Scientist: What stands out on this target is a pair of histidines, one on a helix and one in the loop that follows, with greasy helix residues and arginines around them. The target is the DUF2470 domain-containing protein from Balneatrix alpica, and the binder is a nanobody. Residues are numbered sequentially along each chain.
Target sequence: MAANSPSWQAVIEHMTADHADALLAYAQHYGQRPQAQQATLINMDLVHLELLVDGEKLRINLIAPLASLSDARPVLVKMAIEARSALNEQHVEKHVQQ
Starting nanobody: QVQLQESGGGLVQAGGSLKLSCTASGLTFGIESMGWFRQIARKKREFVASIIIFSAKTNYLDSVKGRFIISRDDAKNTLYLQMNSLKPEDTAVYYCAASTRDLLGIKPEDYDYWGQGTQVTVSS

Co-folded model of the target and the binder:
């Protein structure tokens, strides 16, 4: 297979195709849509993600601005881990039993 | 192509600790999971630990659980294995592996890329 350098479009397609769960976590946590059921990535730039969440557009700030496309993956990974951790804490807090 | 380079191996007394590193370079965009394997001469590579990059979920060989900790620094494209309470039976060549598949692979066949290995020797 030919070697690939990712493009913005390739990153957007990869996230939607392979990381729908991360996109949903972004919508729920950073987008404050805790009841969101579906999310896709329709665009991004150096400072924002633009999601389609249950049919509605939602813009989310990146946790750190990017200098270039090559910085996107570490930031997206960190956002996914942070969002999942925060959502898991909310789940535990909501279901705490005495 | 993805290149993996291990470091941090060496000689340590039983009960001691070592921290292995594995730096990934090249076309790393598609890497979804990474792991550590070990091999004693003339035996099959044995699964040690794995991690899924986007979730940080981990899996461990039962005999190292609680002693070894896999982790990753995403900004540095570096995988770590903190090895504590080392035993002579942990002596092996340790290999870093990477996969384009989003799964906690326990078989060498689950991994697409491999490092050259680093020797860990635990003396009694």
């Amino acid at each position: 297979m030919a070697a690939n350098s990712p493009s913005w479009q390739a990153v957007i397609e990869h996230m939607t195709a392979d990381h729908a769960d991360a996109l949903l976590a972004y919508a729920q946590h950073y987008g404050q849509r805790p009841q969101a059921q579906q999310a896709t990535l329709i665009n991004m730039d150096l400072v924002h993600l633009e999601l389609l969440v249950d049919g509605e557009k939602l813009r989310i700030n990146l946790i750190a601005p990017l200098a270039s496309l090559s910085d996107a993956r570490p930031v997206l990974v960190k956002m996914a881990i942070e969002a999942r951790s925060a959502l898991n804490e909310q789940h535990v807090e909501k279901h705490v039993q005495q | 192509q993805v290149q993996l380079q291990e470091s941090g191996g060496g000689l340590v007394q039983a009960g001691g600790s070592l921290k292995l590193s594995c730096t990934a370079s090249g076309l790393t965009f598609g890497i979804e999971s990474m792991g550590w394997f070990r091999q004693i001469a003339r035996k099959k590579r044995e699964f040690v630990a794995s991690i899924i990059i986007f979730s940080a979920k981990t899996n461990y060989l039962d005999s190292v659980k609680g002693r070894f900790i896999i982790s990753r620094d995403d900004a540095k494209n570096t995988l770590y294995l903190q090895m504590n309470s080392l035993k002579p039976e942990d002596t092996a060549v340790y290999y870093c592996a990477a996969s384009t598949r989003d799964l906690l692979g326990i078989k060498p066949e689950d991994y697409d890329y491999w490092g050259q290995g680093t020797q860990v020797t635990v003396s009694s």

Colleague: The histidines are the target's His14 and His19. In the starting design, Glu32 in CDR1 hydrogen-bonds to both. Phe29, also in CDR1, rests against the target's Pro6, Val11 and His14, while Phe54 in CDR2 covers Met15, His19, Leu76 and Val77. CDR3 makes no steady contact. Bear in mind that the structures and the binding effects we discuss are all computed; none has been measured.

Scientist: The first step is Glu32His + Lys57Arg + Asp102Asn. It touches CDR1, CDR2 and CDR3 at once. What happens?

Colleague: A large predicted loss, so the parent sequence stays as it is. Only Glu32 has a steady contact to lose, its hydrogen bonds to the target's His14 and His19. The variant has no reliable modelled placement, so its new contacts are unknown. Histidine's bulkier ring may suit that spot poorly, but three changes arrive together and none can be blamed alone.

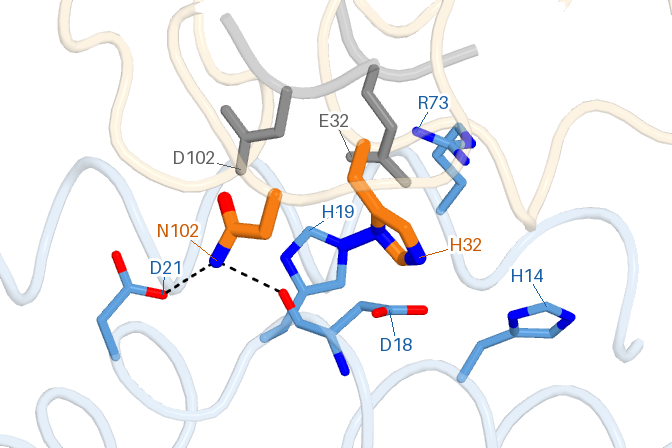
Glu32His and Asp102Asn, with the old side chains in gray, the new ones in orange and target residues including His14, Asp18 and His19 in blue. Here and below, any dashes link polar atoms that lie close in one sampled model; the text counts only contacts that most of the models share.

Scientist: Next is a single change in CDR2, Phe54Tyr. It adds one hydroxyl to the ring facing Met15, His19, Leu76 and Val77. Does that matter?

Colleague: It is a predicted loss, though not a large one, and Phe54 stays. Besides its ring contacts, Phe54 makes a backbone hydrogen bond to the target's Arg84. Tyrosine could in principle do all of this too. With no dependable pose for the variant, the contacts don't explain the drop.

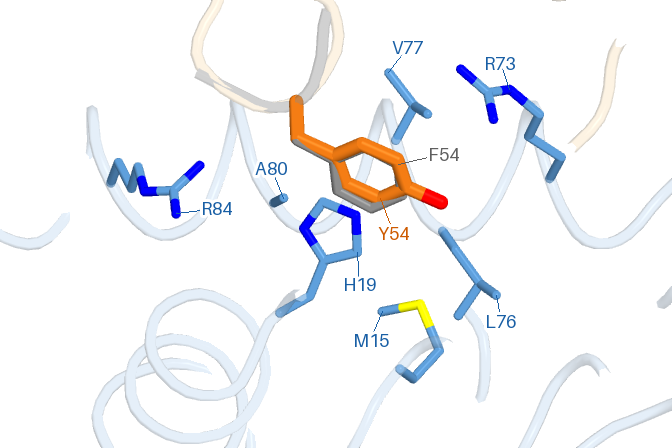
Phe54Tyr, drawn with target residues including Met15, His19, Leu76, Val77 and Arg84.

Scientist: Then Glu32Asp + Ala56Gly + Leu103Arg. The acid in CDR1 gets shorter, CDR2 loses a methyl group, and CDR3 gains a positive charge.

Colleague: A large predicted loss; none of the three is kept. In the parent sequence, Glu32 bonds to the two histidines and Ala56 sits against the target's Ile81, while Leu103 has no steady partner. Glycine has no side chain to offer Ile81, which may be part of the cost. The variant isn't placed with confidence, and the three effects can't be separated.

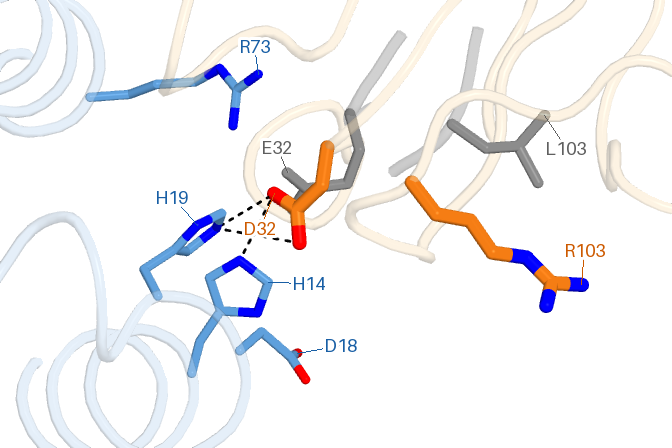
Glu32Asp and Leu103Arg, drawn with the target's His14, Asp18, His19 and Arg73.

Scientist: Now Met34Glu + Phe54Tyr + Asp102Lys. The tyrosine returns, this time with a new residue in CDR1 and a reversed charge in CDR3.

Colleague: This one is a predicted gain, and all three changes carry forward. Tyr54 keeps every contact Phe54 had. Lys102 finds new ones: a side-chain hydrogen bond to the backbone of the target's Asp18 and a salt bridge with its Asp21. Opposite charges attract, so the lysine plausibly helps. Residue 34 touches nothing steadily before or after. Thr28 also gains a backbone hydrogen bond to Arg73. The credit belongs to the set, especially as Phe54Tyr alone is a predicted loss.

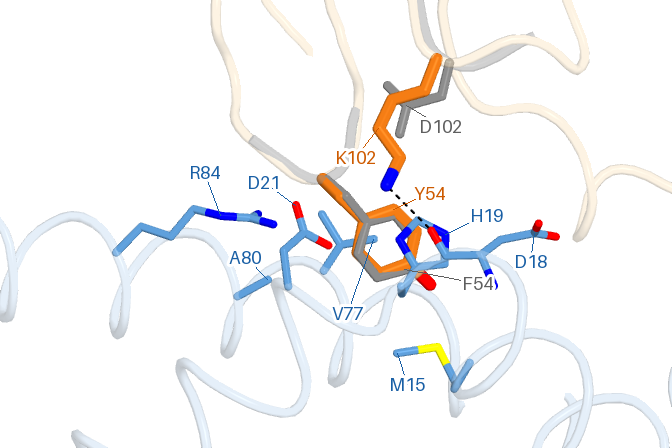
Phe54Tyr and Asp102Lys, drawn with target residues including Met15, Asp18, His19, Asp21 and Arg84.

Scientist: The following step is Glu32Asp + Tyr54Phe + Lys102Asn, so position 54 goes back to phenylalanine and the new lysine is replaced.

Colleague: A large predicted loss, and the parent sequence keeps Glu32, Tyr54 and Lys102. Asparagine is neutral, so it can't form the salt bridge Lys102 makes with the target's Asp21. Glu32 is not ideally placed either, since it lies close to the like charge of Asp18, yet shortening it to aspartate brings no visible relief here. No trustworthy pose shows which change costs most.

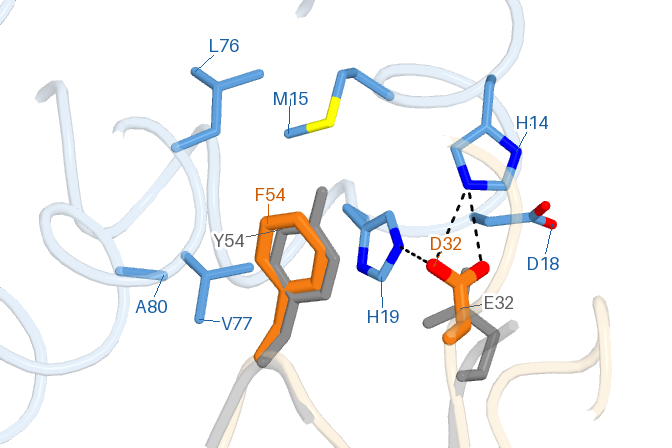
Tyr54Phe and Glu32Asp, drawn with target residues including His14, Met15, Asp18, His19 and Val77.

Scientist: What about Tyr54Gly by itself? That strips the CDR2 side chain completely.

Colleague: A large predicted loss, and here a single change is responsible. Tyr54 covers the target's Met15, His19, Leu76 and Val77; glycine has nothing to cover them with. The missing bulk is the likely reason, even though the variant's own pose is uncertain. Tyr54 stays.

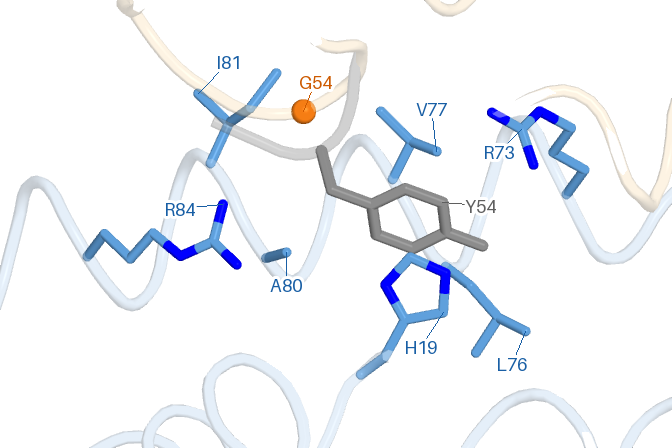
Tyr54Gly, drawn with target residues including His19, Leu76, Val77, Ile81 and Arg84.

Scientist: Next, three neighbours in CDR2 change together: Ile53Pro + Tyr54Glu + Ser55Ile.

Colleague: Again a large predicted loss, and nothing is kept. Ile53 rests on the target's Val77, Tyr54 covers its wider patch, and Ser55 only grazes Ile81 and Arg84. Glutamate would put a charge among greasy residues such as Leu76 and Val77, a plausible penalty. The modelling doesn't settle on a pose, so the shares of proline and isoleucine stay unknown.

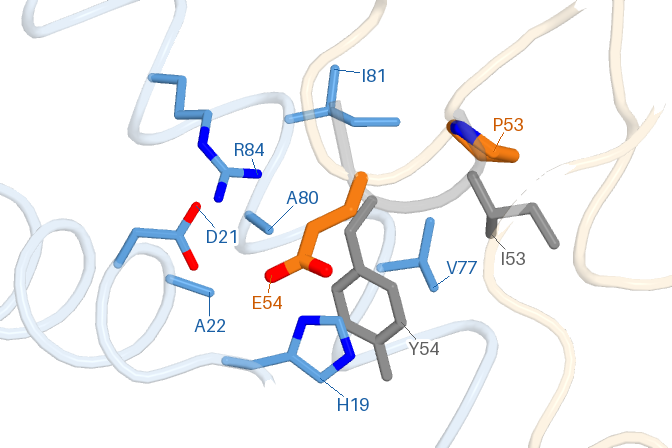
Tyr54Glu and Ile53Pro laid onto the earlier design's pose, with target residues including His19, Val77, Ala80 and Arg84.

Scientist: And Leu27Gln + Ile31Tyr + Tyr54Leu? This time position 54 stays greasy but loses its ring.

Colleague: Another large predicted loss; the parent sequence is unchanged. Leu27 sits on the target's Asn4, and Ile31 gives a backbone hydrogen bond to Arg73. Leucine at 54 is smaller than tyrosine and has no aromatic face, so it probably covers the patch less well. With two CDR1 changes alongside and no firm pose, that remains a suspicion.

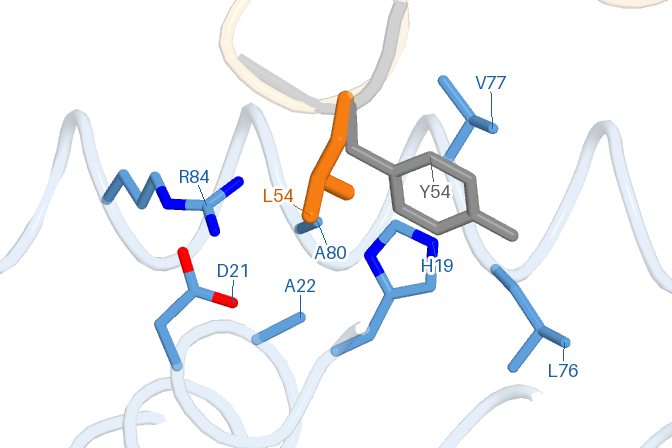
Tyr54Leu laid onto the earlier design's pose, with target residues including His19, Leu76, Val77 and Arg84.

Scientist: Now a single change in CDR1, Gly30Phe. The glycine only brushes the target's His14 and Arg73, and a large ring takes its place.

Colleague: A predicted gain, and Phe30 joins the parent sequence. The ring lies against the target's Pro6 and His14, where glycine has no side chain to use. That added greasy, aromatic surface is the likely reason. Its neighbours shift too: Leu27 now reaches Ser5 and Pro6, Phe29 reaches Leu76, and Glu32 is no longer crowded by Asp18's like charge.

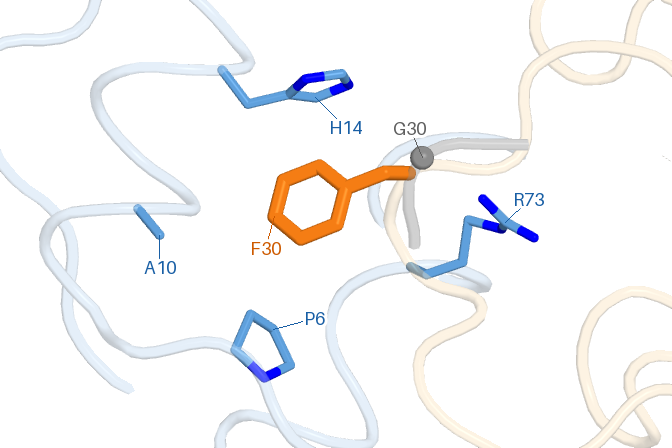
Gly30Phe, drawn with the target's Pro6, Ala10, His14 and Arg73.

Scientist: Then Phe29Ser + Tyr54Trp + Ser55Ala. One aromatic residue disappears from CDR1 while another grows in CDR2.

Colleague: A large predicted loss, so Phe29, Tyr54 and Ser55 remain. Trp54 looks healthy: it holds Met15, His19, Leu76 and Val77, adds Ala80 and a hydrogen bond to His19, but gives up the backbone bond to Arg84. Ala55 even settles on Arg84. Ser29 is the poorer exchange. It retains the backbone hydrogen bond to Arg73 but loses side-chain contact with Pro6, Val11, His14, Arg73 and Leu76. A small polar residue replacing a large greasy one is the likeliest culprit, though the step doesn't isolate it.

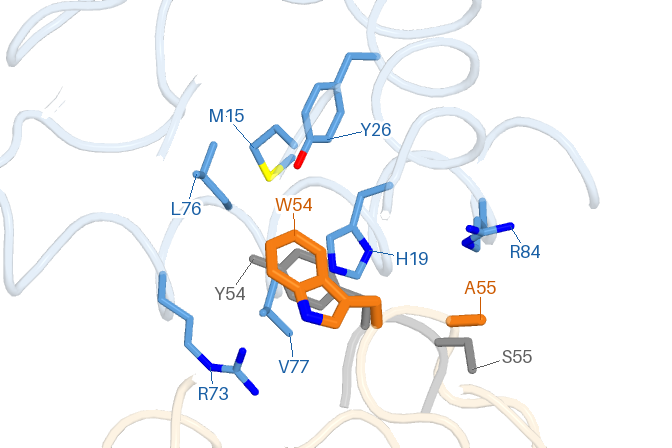
Tyr54Trp and Ser55Ala, drawn with target residues including Met15, His19, Leu76, Val77 and Arg84.

Scientist: Ile53Met comes next, alone. Both residues are greasy and similar in size. Does CDR2 notice?

Colleague: It does, with a large predicted loss, and Ile53 stays. Isoleucine sits firmly on the target's Val77. Methionine only skims Val77, Arg73 and Ile81. Polarity can't explain that, so the difference may lie in side-chain shape, but such thin contact changes hardly account for so large a drop.

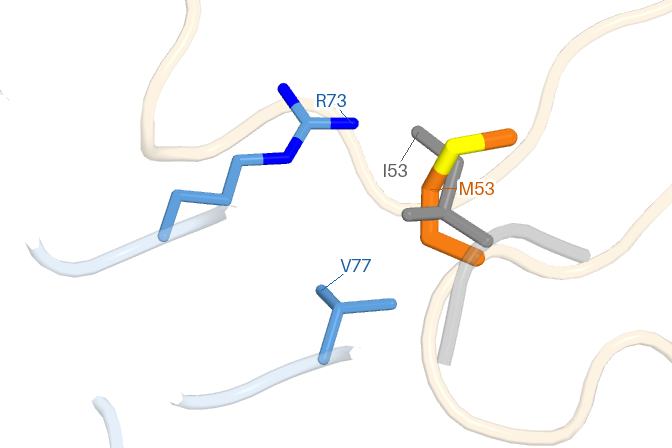
Ile53Met, drawn with the target's Arg73 and Val77.

Scientist: Back to the histidines with Glu32Asn, a single change that removes the negative charge in CDR1.

Colleague: A large predicted loss, and Glu32 is retained. It hydrogen-bonds to both target histidines and also lies against His19. Asparagine can hydrogen-bond as well, but the model gives it no convincing placement, so the contacts leave the result unexplained.

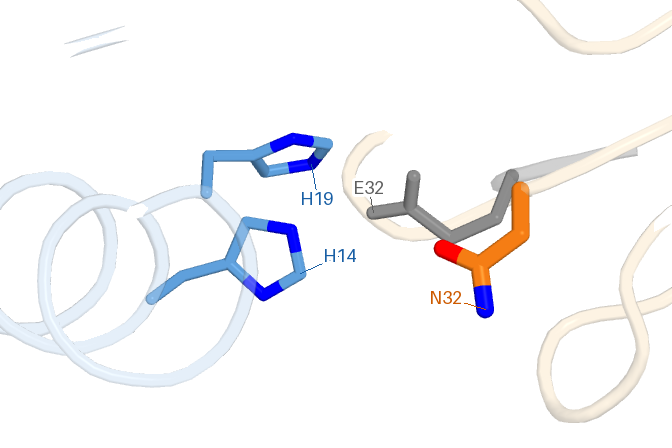
Glu32Asn laid onto the earlier design's pose, with the target's His14 and His19.

Scientist: The same asparagine then appears in Glu32Asn + Ser33Ala + Tyr111Phe. The two added changes, in CDR1 and CDR3, are at positions with no steady target contact.

Colleague: Now there is a predicted gain, and all three changes enter the parent sequence. Asn32 bonds to His14 and His19 and adds Asp18. Being neutral, it can approach that acid without charge repulsion, which may help. Elsewhere, Phe30 reaches Ala10, Tyr54 reaches Ala80 and Ser55 reaches Arg84, while Lys102 loses its bonds to Asp18 and Asp21. Since asparagine alone is a large predicted loss, its company matters, even though residues 33 and 111 don't touch the target.

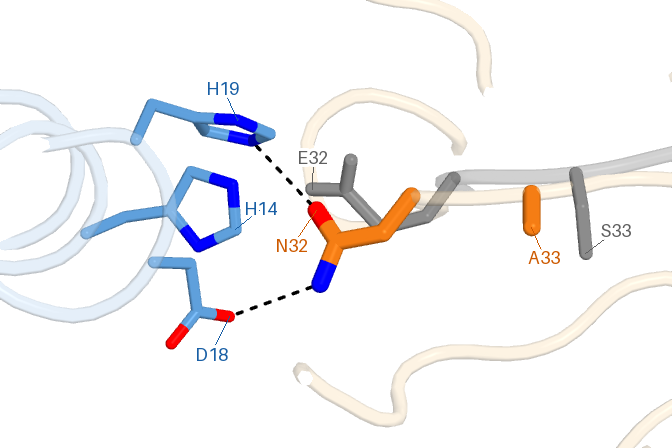
Glu32Asn and Ser33Ala, drawn with the target's His14, Asp18 and His19.

Scientist: That raises the question of Phe111Tyr, which restores only the CDR3 hydroxyl.

Colleague: A predicted loss, so Phe111 stays. Neither ring meets the target, so any effect must be indirect. With tyrosine, Lys102 recovers its bonds to Asp18 and Asp21 but drops one to the backbone of Ala17. Asn32 loses its hydrogen bond to His14 and its contact against His19. The weaker grip on the histidines fits the drop, but why a distant hydroxyl causes it isn't clear.

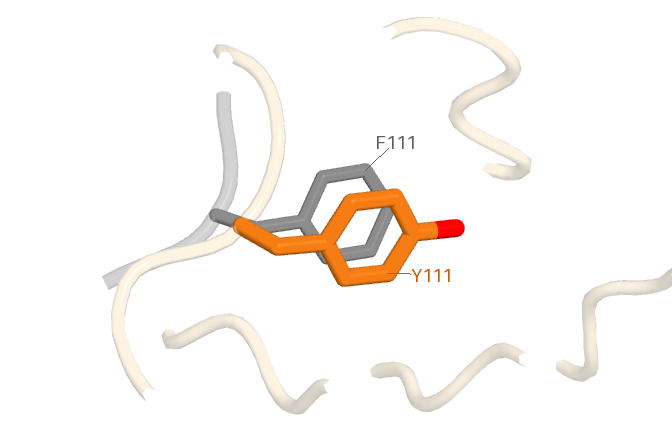
Phe111Tyr, with no target residue close enough to be drawn.

Scientist: Consider Gly26Asn, at the start of CDR1, where the glycine just grazes the target's Asn4.

Colleague: A large predicted loss; Gly26 is kept. There is little contact to lose, so the trouble probably comes from what is added. A larger side chain may crowd this spot, but without a settled pose that is only an inference.

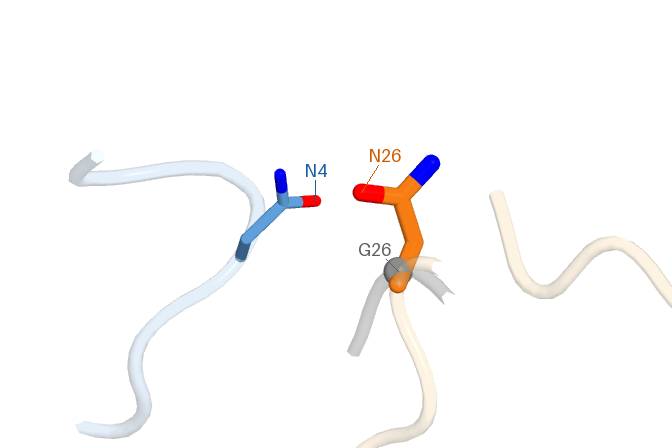
Gly26Asn laid onto the earlier design's pose, with the target's Asn4.

Scientist: Two positions along is Thr28Ser, which trims a single methyl group.

Colleague: No real predicted change, and the parent sequence keeps threonine. Residue 28 contributes through its backbone, with a hydrogen bond to the target's Arg73, and serine makes the same bond. That probably explains the tolerance. Tyr54 also picks up contact with Arg73, with no evident benefit.

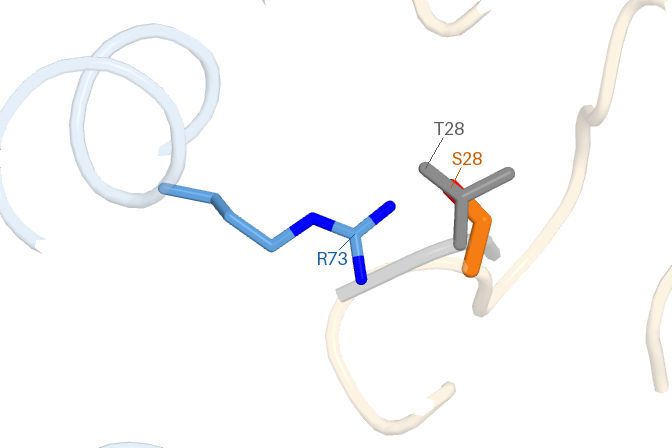
Thr28Ser, drawn with the target's Arg73.

Scientist: And Asn32Tyr? A big aromatic residue would now face the two histidines.

Colleague: A large predicted loss, and Asn32 stays. Tyrosine still lies against His19, but the hydrogen bonds to His14, Asp18 and His19 all go. So do backbone bonds from Ile31 to Arg73 and from Tyr54 to Arg84, and Lys102's bond to Ala17. The ring is probably too bulky for a place where a compact polar group fits.

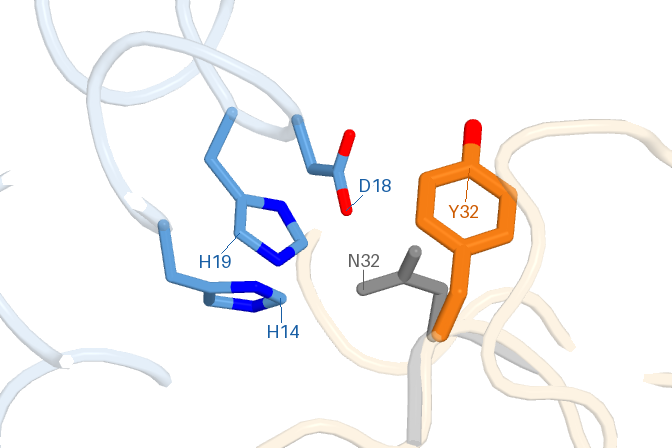
Asn32Tyr, drawn with the target's His14, Asp18 and His19.

Scientist: Next is Gly26Tyr + Phe29Thr + Tyr54Leu, spanning CDR1 and CDR2.

Colleague: A large predicted loss, with nothing carried forward. Phe29 and Tyr54 both cover greasy target surface, the first over Pro6, Val11 and Leu76, the second over Met15, Leu76, Val77 and Ala80. Both replacements are smaller and lack a ring, so lost coverage is a fair inference. Tyr26 may add crowding. The pose is unresolved, and the three can't be ranked.

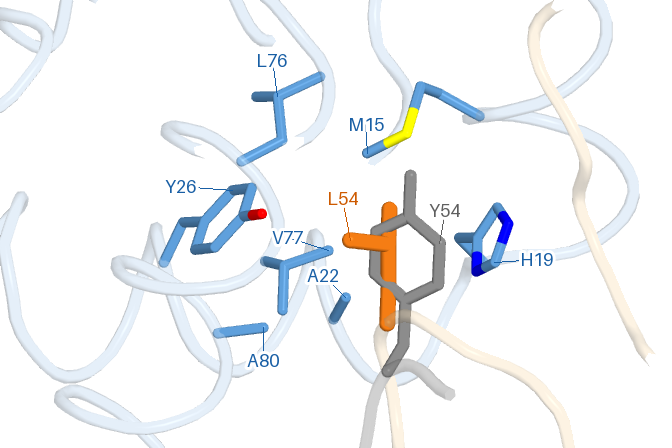
Tyr54Leu, drawn with target residues including Met15, His19, Leu76, Val77 and Ala80.

Scientist: Phe30Thr tests the CDR1 ring by itself. What does the smaller, more polar residue do?

Colleague: It brings a large predicted loss, so Phe30 stays. Phenylalanine covers the target's Pro6, Ala10 and His14; threonine merely grazes His14 and Arg73. Phe29 turns to Ala10 and gains a backbone bond to His14, but it gives up Arg73 and Leu76. The lost greasy surface is the probable reason.

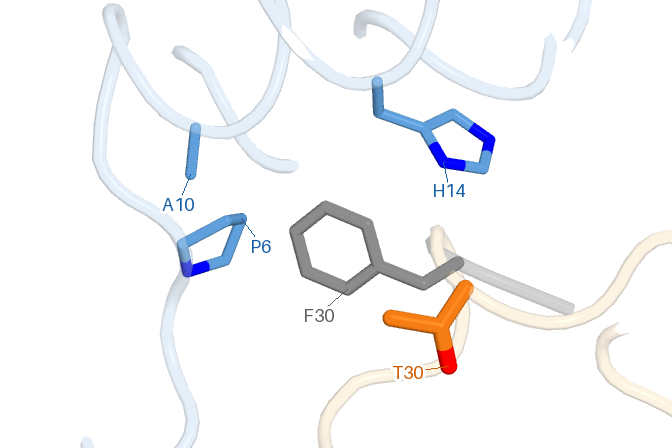
Phe30Thr, drawn with the target's Pro6, Ala10 and His14.

Scientist: So where does the parent sequence end up?

Colleague: It carries Gly30Phe + Glu32Asn + Ser33Ala + Met34Glu + Phe54Tyr + Asp102Lys + Tyr111Phe. Against the starting design that is a large predicted gain, though confidence in the modelled interface is only moderate.
Best design: QVQLQESGGGLVQAGGSLKLSCTASGLTFFINAEGWFRQIARKKREFVASIIIYSAKTNYLDSVKGRFIISRDDAKNTLYLQMNSLKPEDTAVYYCAASTRKLLGIKPEDFDYWGQGTQVTVSS

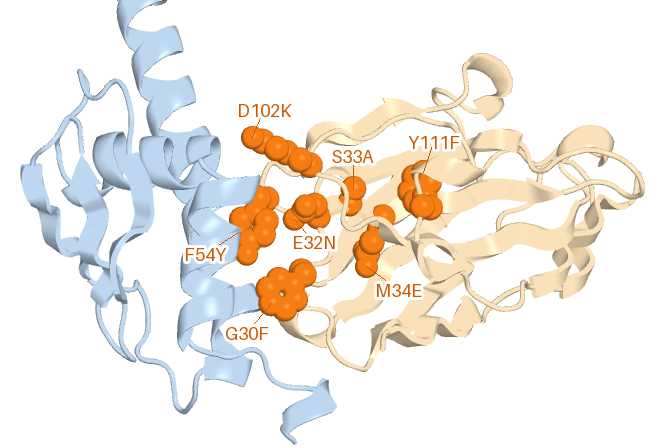
The whole final complex, with the target in pale blue, the nanobody in pale orange and the side chains that differ from the start as orange spheres.

Scientist: What does this target want from a binder, then?

Colleague: The predictions favor greasy and aromatic cover on both sides of the histidines. In CDR1, Phe30 serves Pro6, Ala10 and His14, and both single changes there support a large ring. Phe29 covers the neighbouring surface; its small polar replacements fail, but only in combinations. In CDR2, position 54 wants an aromatic residue over Met15, His19, Leu76 and Val77. Glycine clearly fails, while the choice between phenylalanine and tyrosine depends on the other changes. Ile53 is best left against Val77.

Scientist: And between the rings?

Colleague: Position 32 favors a compact side chain that hydrogen-bonds to His14 and His19. Asparagine does this in the final design, but not in every background, and tyrosine fails there. Thr28 and Ile31 offer backbone bonds to Arg73, and serine does as well as threonine at 28. Lys102 suits the acidic edge near Asp18 and Asp21, though its salt bridge isn't indispensable: one predicted gain comes without it.

Scientist: What should a designer avoid?

Colleague: Side chains added at Gly26, loss of the ring at 30 or 54, and a bulky ring at 32. Also avoid judging a change only by its contacts. Phe111 never touches the target, yet the predictions favor it over tyrosine.